# Mutating a minibinder against Mini-ribonuclease 3

The target is Mini-ribonuclease 3 from Bacillota.

Target sequence: MKVQQINATTLAYLGDSVYEVYIREHLINSGNYKVDKLHKAATKYVSAKAQSMIITKLRASEFLTDEEEGAYKRGRNRHTNTLPKNTSPMTYKEATGFEALIGYLYMVGQNDRLAEIINKAIEIVG

Starting binder, the first template: DDEAEFYRALFEARRAIAEFRRSGGGGEGELVRAIARLFRSLLRILERSDDPEAKEYALPKVQRFLDVLNQ

Computed backbone of the complex, before any changes:
Amino acid sequence: MKVQQINATTLAYLGDSVYEVYIREHLINSGNYKVDKLHKAATKYVSAKAQSMIITKLRASEFLTDEEEGAYKRGRNRHTNTLPKNTSPMTYKEATGFEALIGYLYMVGQNDRLAEIINKAIEIVG
Amino acid sequence: DDEAEFYRALFEARRAIAEFRRSGGGGEGELVRAIARLFRSLLRILERSDDPEAKEYALPKVQRFLDVLNQ
Repeated sequence: MKVQQINATTLAYLGDSVYEVYIREHLINSGNYKVDKLHKAATKYVSAKAQSMIITKLRASEFLTDEEEGAYKRGRNRHTNTLPKNTSPMTYKEATGFEALIGYLYMVGQNDRLAEIINKAIEIVG
Repeated sequence: DDEAEFYRALFEARRAIAEFRRSGGGGEGELVRAIARLFRSLLRILERSDDPEAKEYALPKVQRFLDVLNQ
């Protein structure tokens, strides 16, 4: 498996897409959202602010393995010349790290663990 | 319409991600294009939202995509 060779930015946008799909499926299965309202509802789970809060809590509770912590840190620590003006640099980095973790778990095929992490994320957002 | 485009882009992104994983990382160009389409479609929907928090979501997505383009 070449997963360790994949660019952390690539893992982050992979994870962003995977997480978006999981969250949208979660919201659809809840049965409470019209399609046009789904995007607004998803913000509570998928925004940079939400992802930063989620990963901070996961790390504080020591929920991540060492391998997972490494994947998060590689995504968080990626150098970039472009930062969003309306999101703090730390929030942006933390969200990118969370998405890289999701992308990593997807690529290594740890589907049960991926679901566990995403379900925990949903619980944290409440 | 914007919503139909979002669903088309979502399905294409899912296929591109699955192919990227199956090939062990091959075809990154097609993956990037599919993800870009998804983020652009989502951006259009969220920027038209009257919820300011929805707009906060859109900007970090665009920035991460731009980071990929800048390599």

Every structure and binding outcome here is a computed prediction, with no measurement behind it.

## 1. F20->W and Q63->L

Is the binder mutant carrying F20->W and Q63->L worse at binding than the template?

Result: Yes, it is predicted to be far worse. In the template, F20 in helix 1 rests against target T10 and M107, and Q63 in helix 3 against target L83 and P84. The mutant cannot be placed reliably. Tryptophan may be too bulky, but either replacement could be responsible.

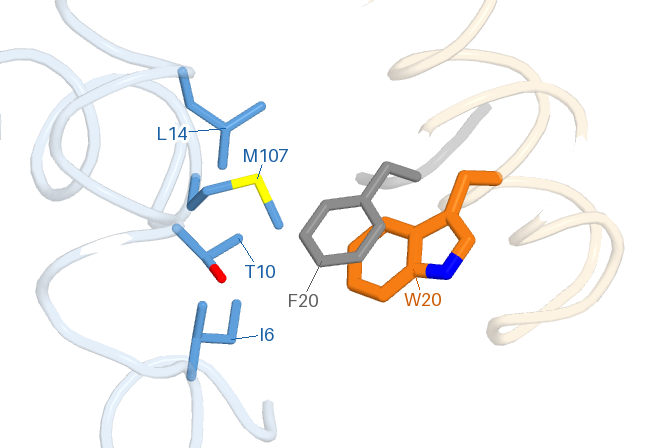
F20->W overlaid on the template's pose near target T10, L14 and M107, with the old side chain gray, the new one orange and target residues blue. Dashes in these pictures mark polar contacts in a single prediction; the discussion ignores those that don't recur across predictions.

## 2. R64->Y

What happens to binding with R64->Y in helix 3?

Result: Predicted binding gets much weaker. R64 lies against target Y92 and forms a salt bridge with target E99. Tyrosine has no positive charge to offer, which may explain why the mutant finds no dependable position.

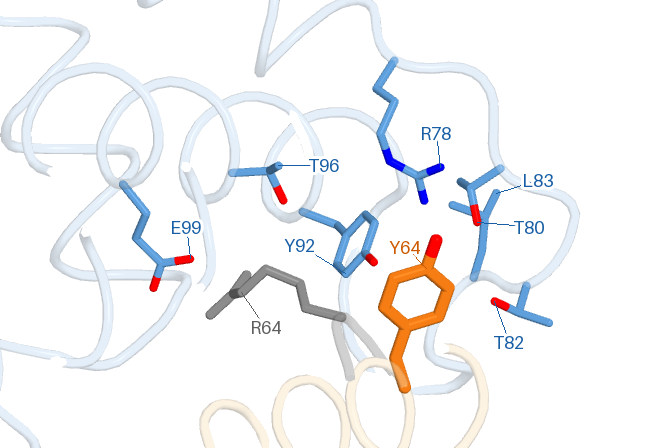
R64->Y overlaid on the template's pose near target R78, Y92 and E99.

## 3. E56->K

Is E56->K in helix 3 deleterious to binding?

Result: Yes, severely so in the prediction. E56 only grazes target K49 and N86, yet the mutant's placement becomes uncertain. A lysine might repel target K49, though such slight contact explains little.

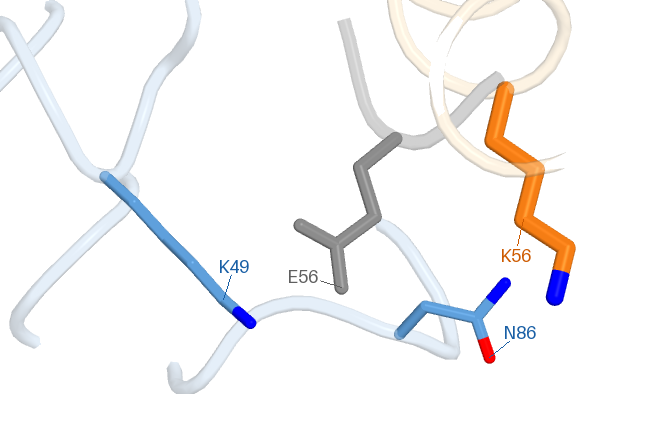
E56->K with target K49 and N86.

## 4. L42->H

Before L42->H goes on the order sheet, does it hurt binding?

Result: Yes, predicted binding suffers badly. L42 in helix 2 only brushes target E20 and H39, and the mutant yields no trustworthy complex. Polar histidine may disturb the binder's own packing; the contacts do not settle it.

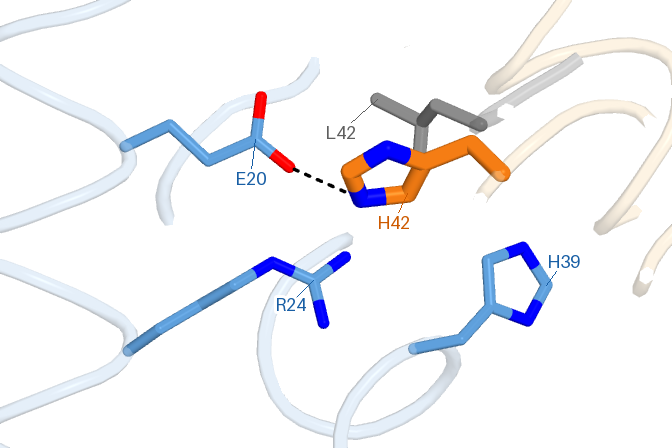
L42->H with target E20, R24 and H39.

## 5. A13->L and A54->G

How does the mutant with A13->L and A54->G compare with the template?

Result: It is predicted to outperform the template, and takes its place. A13 in helix 1 makes no lasting contact, whereas leucine reaches target S17 and V21, plausibly filling a gap. Position 54 in helix 3 skims target T43 before and after. Elsewhere, binder R21 gains a hydrogen bond to target N111, while binder P60 loses target A48. Leucine is the more visible contributor, but neither replacement is tested alone.

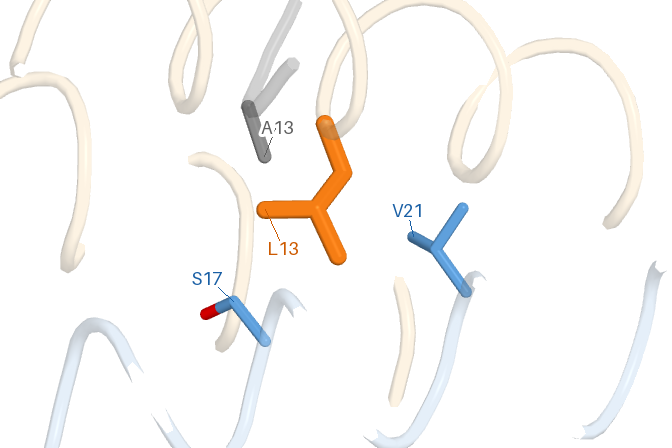
A13->L with target S17 and V21.

## 6. I17->L, F20->L and L31->A

Do I17->L, F20->L and L31->A improve complementarity with the target?

Result: No, predicted binding worsens sharply, with no credible docking. In helix 1, I17 meets target S17, V18 and Y106, and F20 meets target T10, L14 and M107. L31 in helix 2 also touches target L14. The new residues are all nonpolar, so lost volume or altered shape probably matters, though the blame cannot be divided.

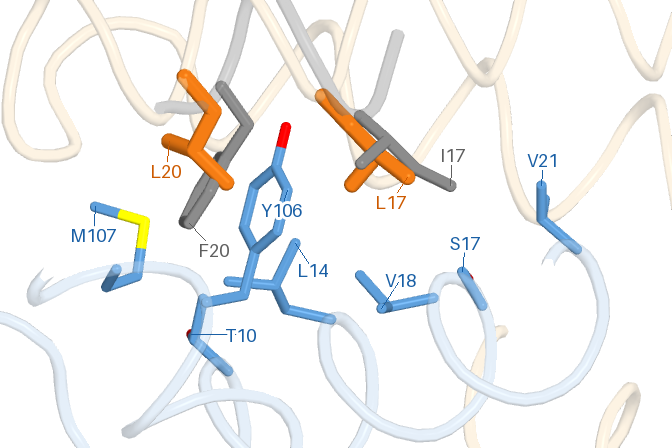
I17->L and F20->L with target T10, L14, V18, Y106 and M107.

## 7. Y57->R

Is the Y57->R mutant a worse binder than the template?

Result: Yes, far worse by prediction. Y57 in helix 3 hydrogen-bonds to target E20 and lies against target T43, V46 and S47. Arginine makes a salt bridge with that glutamate but keeps only V46 among the others, and helix 1 loses contacts too. The charge pair apparently cannot make up for the ring's broad surface.

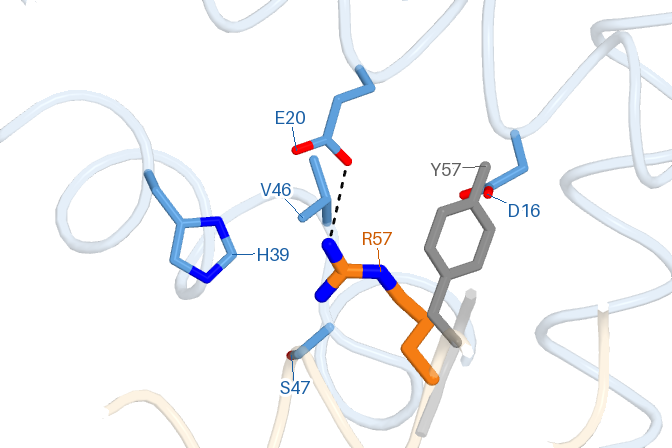
Y57->R with target E20, V46 and S47, the old binder overlaid on the new pose.

## 8. R64->Y

What happens with R64->Y on the present template?

Result: Predicted binding again falls steeply, leaving the binder's position unresolved. Here R64 leans on target Y13 and forms salt bridges with target D16 and E99. Both templates thus seem to rely on arginine at this acidic patch.

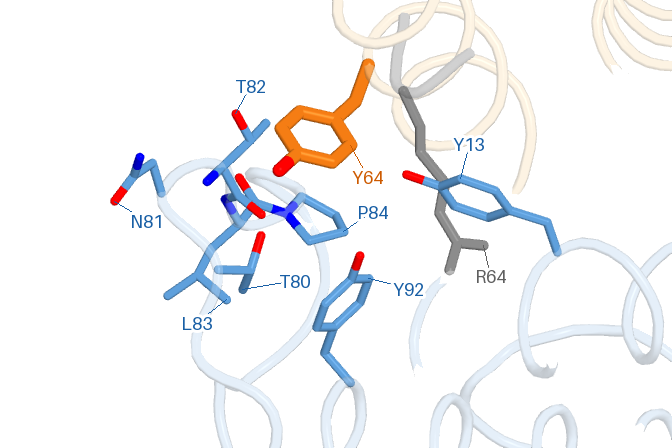
R64->Y overlaid on the template's pose near target Y13, T82 and Y92.

## 9. F65->H

Is F65->H in helix 3 deleterious?

Result: Yes, it is predicted to weaken binding. Histidine keeps phenylalanine's contact with target Y13 and adds a hydrogen bond to target D16. That bond may not repay the cost of burying a more polar ring.

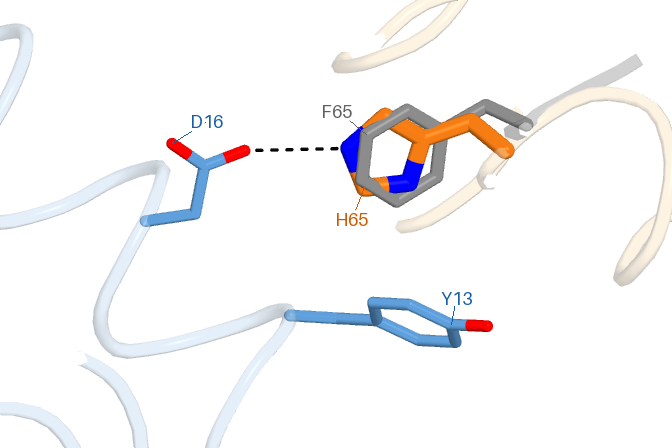
F65->H with target Y13 and D16.

## 10. L13->V, I17->T and E53->D

Would ordering L13->V, I17->T and E53->D together hurt binding?

Result: Yes, predicted binding suffers greatly, and no reliable arrangement emerges. Binder L13 and I17 cover target S17, V18, V21 and Y106, while E53 in helix 3 hardly reaches target T43. Shorter valine and polar threonine probably cover that largely nonpolar surface poorly, but no replacement is isolated.

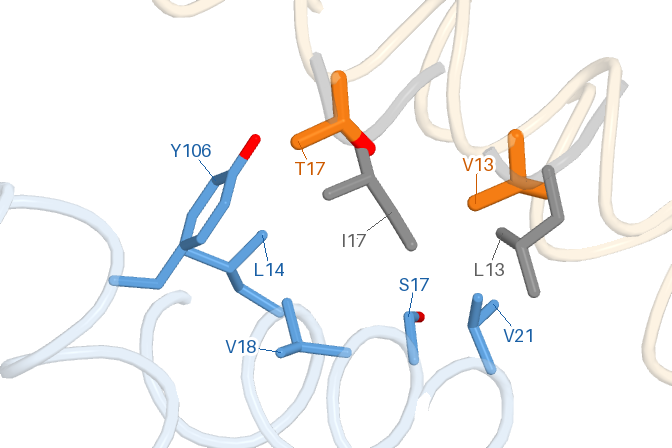
I17->T and L13->V overlaid on the template's pose near target S17, V18, V21 and Y106.

## 11. L46->K

How does L46->K in helix 2 measure up against the template?

Result: It is predicted to underperform by a wide margin. L46 lightly touches target H39, whereas lysine holds no stable contact. The binder shifts, and its F6, L13 and R14 lose contacts with target H39, S17 and V21, respectively. Leucine may help seat the helices, or the new charge may be unwelcome near target K37 and K40.

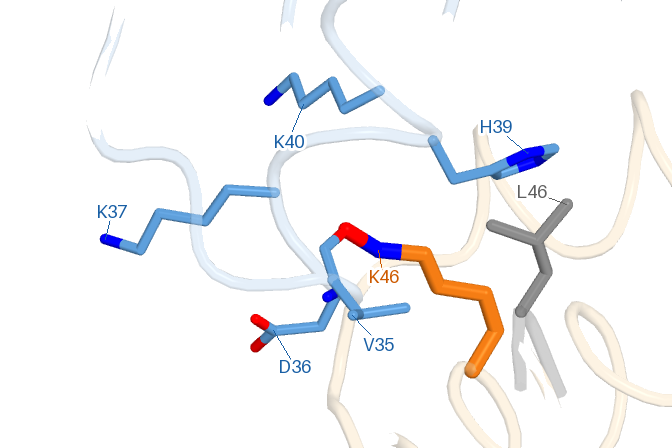
L46->K with target D36, K37, H39 and K40.

## 12. E28->F

Does E28->F in helix 2 improve complementarity?

Result: Yes, predicted binding improves, and this mutant becomes the template. Glutamate touches and hydrogen-bonds to target T10. Phenylalanine gives up the bond but lies against both target T10 and Y13, suggesting that this edge prefers nonpolar cover. Helix 1 also gains contacts with target R24, I28 and Y106.

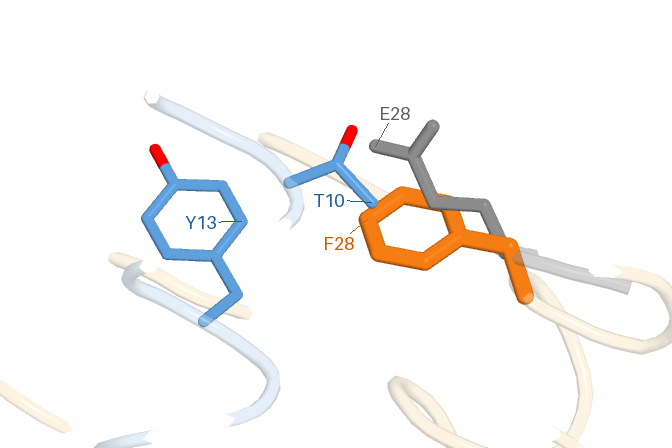
E28->F with target T10 and Y13.

## 13. E3->R and R64->K

Is the mutant with E3->R and R64->K worse than the template?

Result: Yes, it is predicted to be much worse, with no settled binding mode. E3 in helix 1 touches target V35 and hydrogen-bonds to target H39, and arginine reverses its charge. Lysine at 64 stays positive but may not span target D16 and E99 as arginine does. Either could account for the loss.

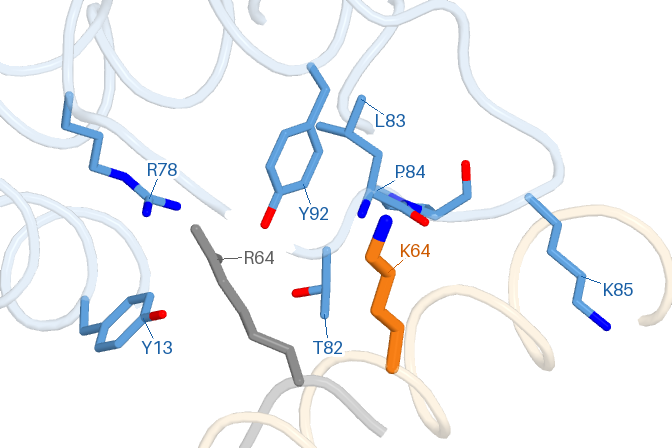
R64->K overlaid on the template's pose near target Y13, R78 and Y92.

## 14. I35->H, E56->T and V68->A

What happens to binding with I35->H, E56->T and V68->A?

Result: It improves in the prediction, and all three enter the template. I35 in helix 2 touches target S17; histidine also hydrogen-bonds to it and reaches target D16. In helix 3, threonine drops E56's faint contact with target N86, and alanine keeps V68's contact with target Y13. Binder F6 moves from target R24 and H39 to V35 and L38. Histidine looks suited to its polar neighbors, but this mutant alone cannot assign credit.

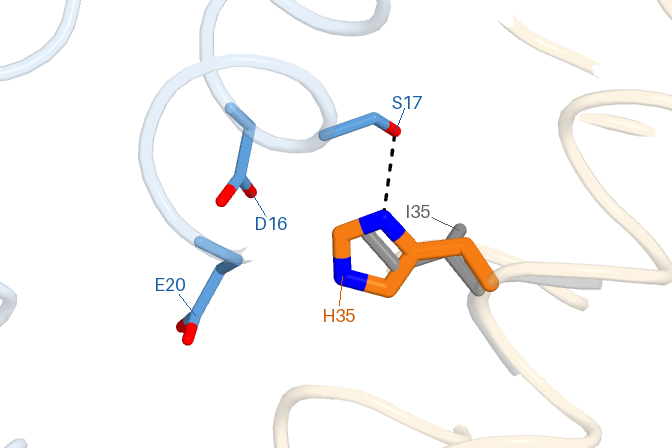
I35->H with target D16, S17 and E20.

## 15. H35->I

Is reverting with H35->I deleterious?

Result: Yes, predicted binding drops drastically, and the complex is no longer well defined. Isoleucine cannot hydrogen-bond to target S17. Since binder T56 and A68 remain, histidine itself matters in this template, although earlier templates manage with isoleucine.

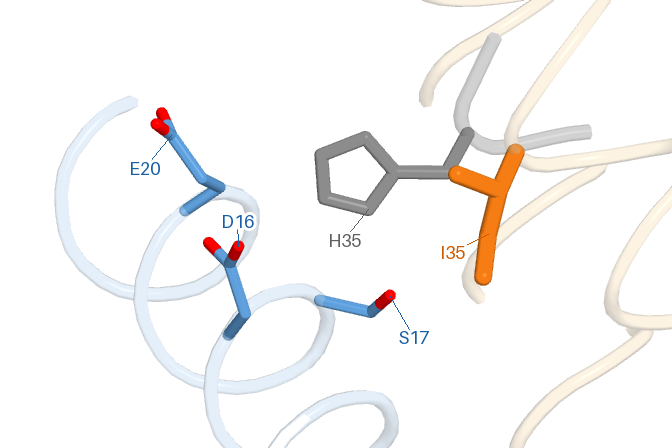
H35->I overlaid on the template's pose near target D16, S17 and E20.

## 16. L31->I, G54->K and Q71->M

Before L31->I, G54->K and Q71->M are ordered, do they hurt binding?

Result: Yes, heavily in the prediction, which gives no convincing placement. Binder L31 touches target L14, the backbone of G54 hydrogen-bonds to target H39, and terminal Q71 grazes target Y13. Lysine could crowd the close approach at 54, but the other replacements may contribute.

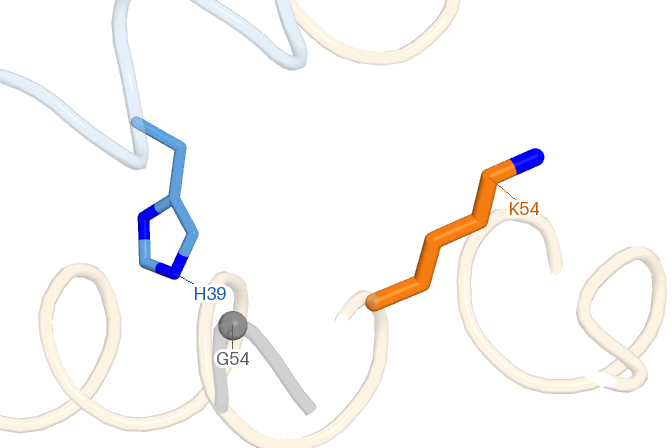
G54->K overlaid on the template's pose near target H39.

## 17. A18->E

How does A18->E in helix 1 fare against the template?

Result: It is predicted to do better, and is carried forward. The backbone hydrogen bonds from binder A18 and I17 to target Y106 disappear, and glutamate only skims that tyrosine. Binder H35 gains contact with target E20, but these changes do not clearly explain the improvement.

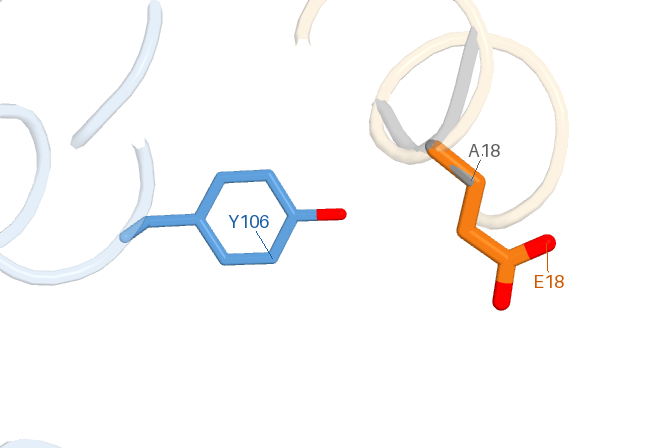
A18->E with target Y106.

## 18. H35->I

Does H35->I improve complementarity in the template carrying E18?

Result: No, predicted binding worsens greatly. Isoleucine still touches target S17 but loses the hydrogen bond and the contacts with target D16 and E20. This supports the inference that histidine suits this polar patch.

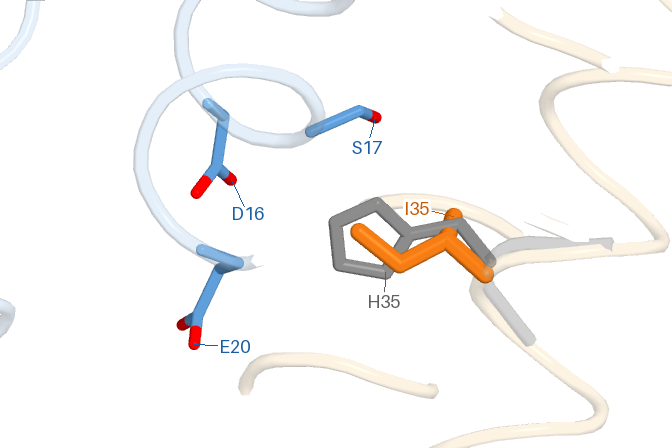
H35->I with target D16, S17 and E20.

## What the target wants

The best design is mutant 17, carrying A13->L, A18->E, E28->F, I35->H, A54->G, E56->T and V68->A. It is predicted to bind far better than the starting binder, with a confidently modelled interface.

Final sequence: DDEAEFYRALFELRRAIEEFRRSGGGGFGELVRAHARLFRSLLRILERSDDPEGKTYALPKVQRFLDALNQ

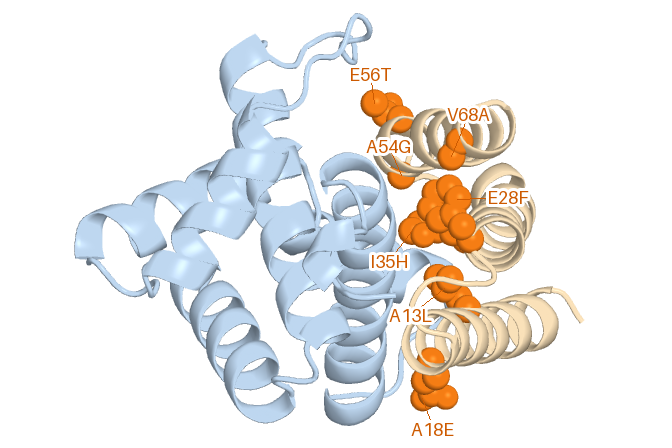
The final complex, with the target pale blue, the binder pale orange and side chains that differ from the start as orange spheres.

The predictions favor well-fitted nonpolar side chains over target T10, Y13, L14, V18, V21, Y106 and M107. The binder supplies L13, I17, F20, F28, L31 and F65, with the evidence clearest for the rings at 28 and 65, which are tested singly.

Around target D16, S17, E20 and E99, they favor particular polar partners: a hydrogen-bonding histidine at binder position 35, tyrosine at 57 and arginine at 64, with K61 adding salt bridges. Near target H39, they favor keeping leucine at 42 and 46 and, less certainly, glycine at 54.

The predictions argue against shrinking the nonpolar side chains, removing the charge at 64, or placing lysine at 46 or 56. They also warn against trading an aromatic ring's fit for a new polar bond, as at 57 and 65, and against assuming that a residue with little target contact is free to change.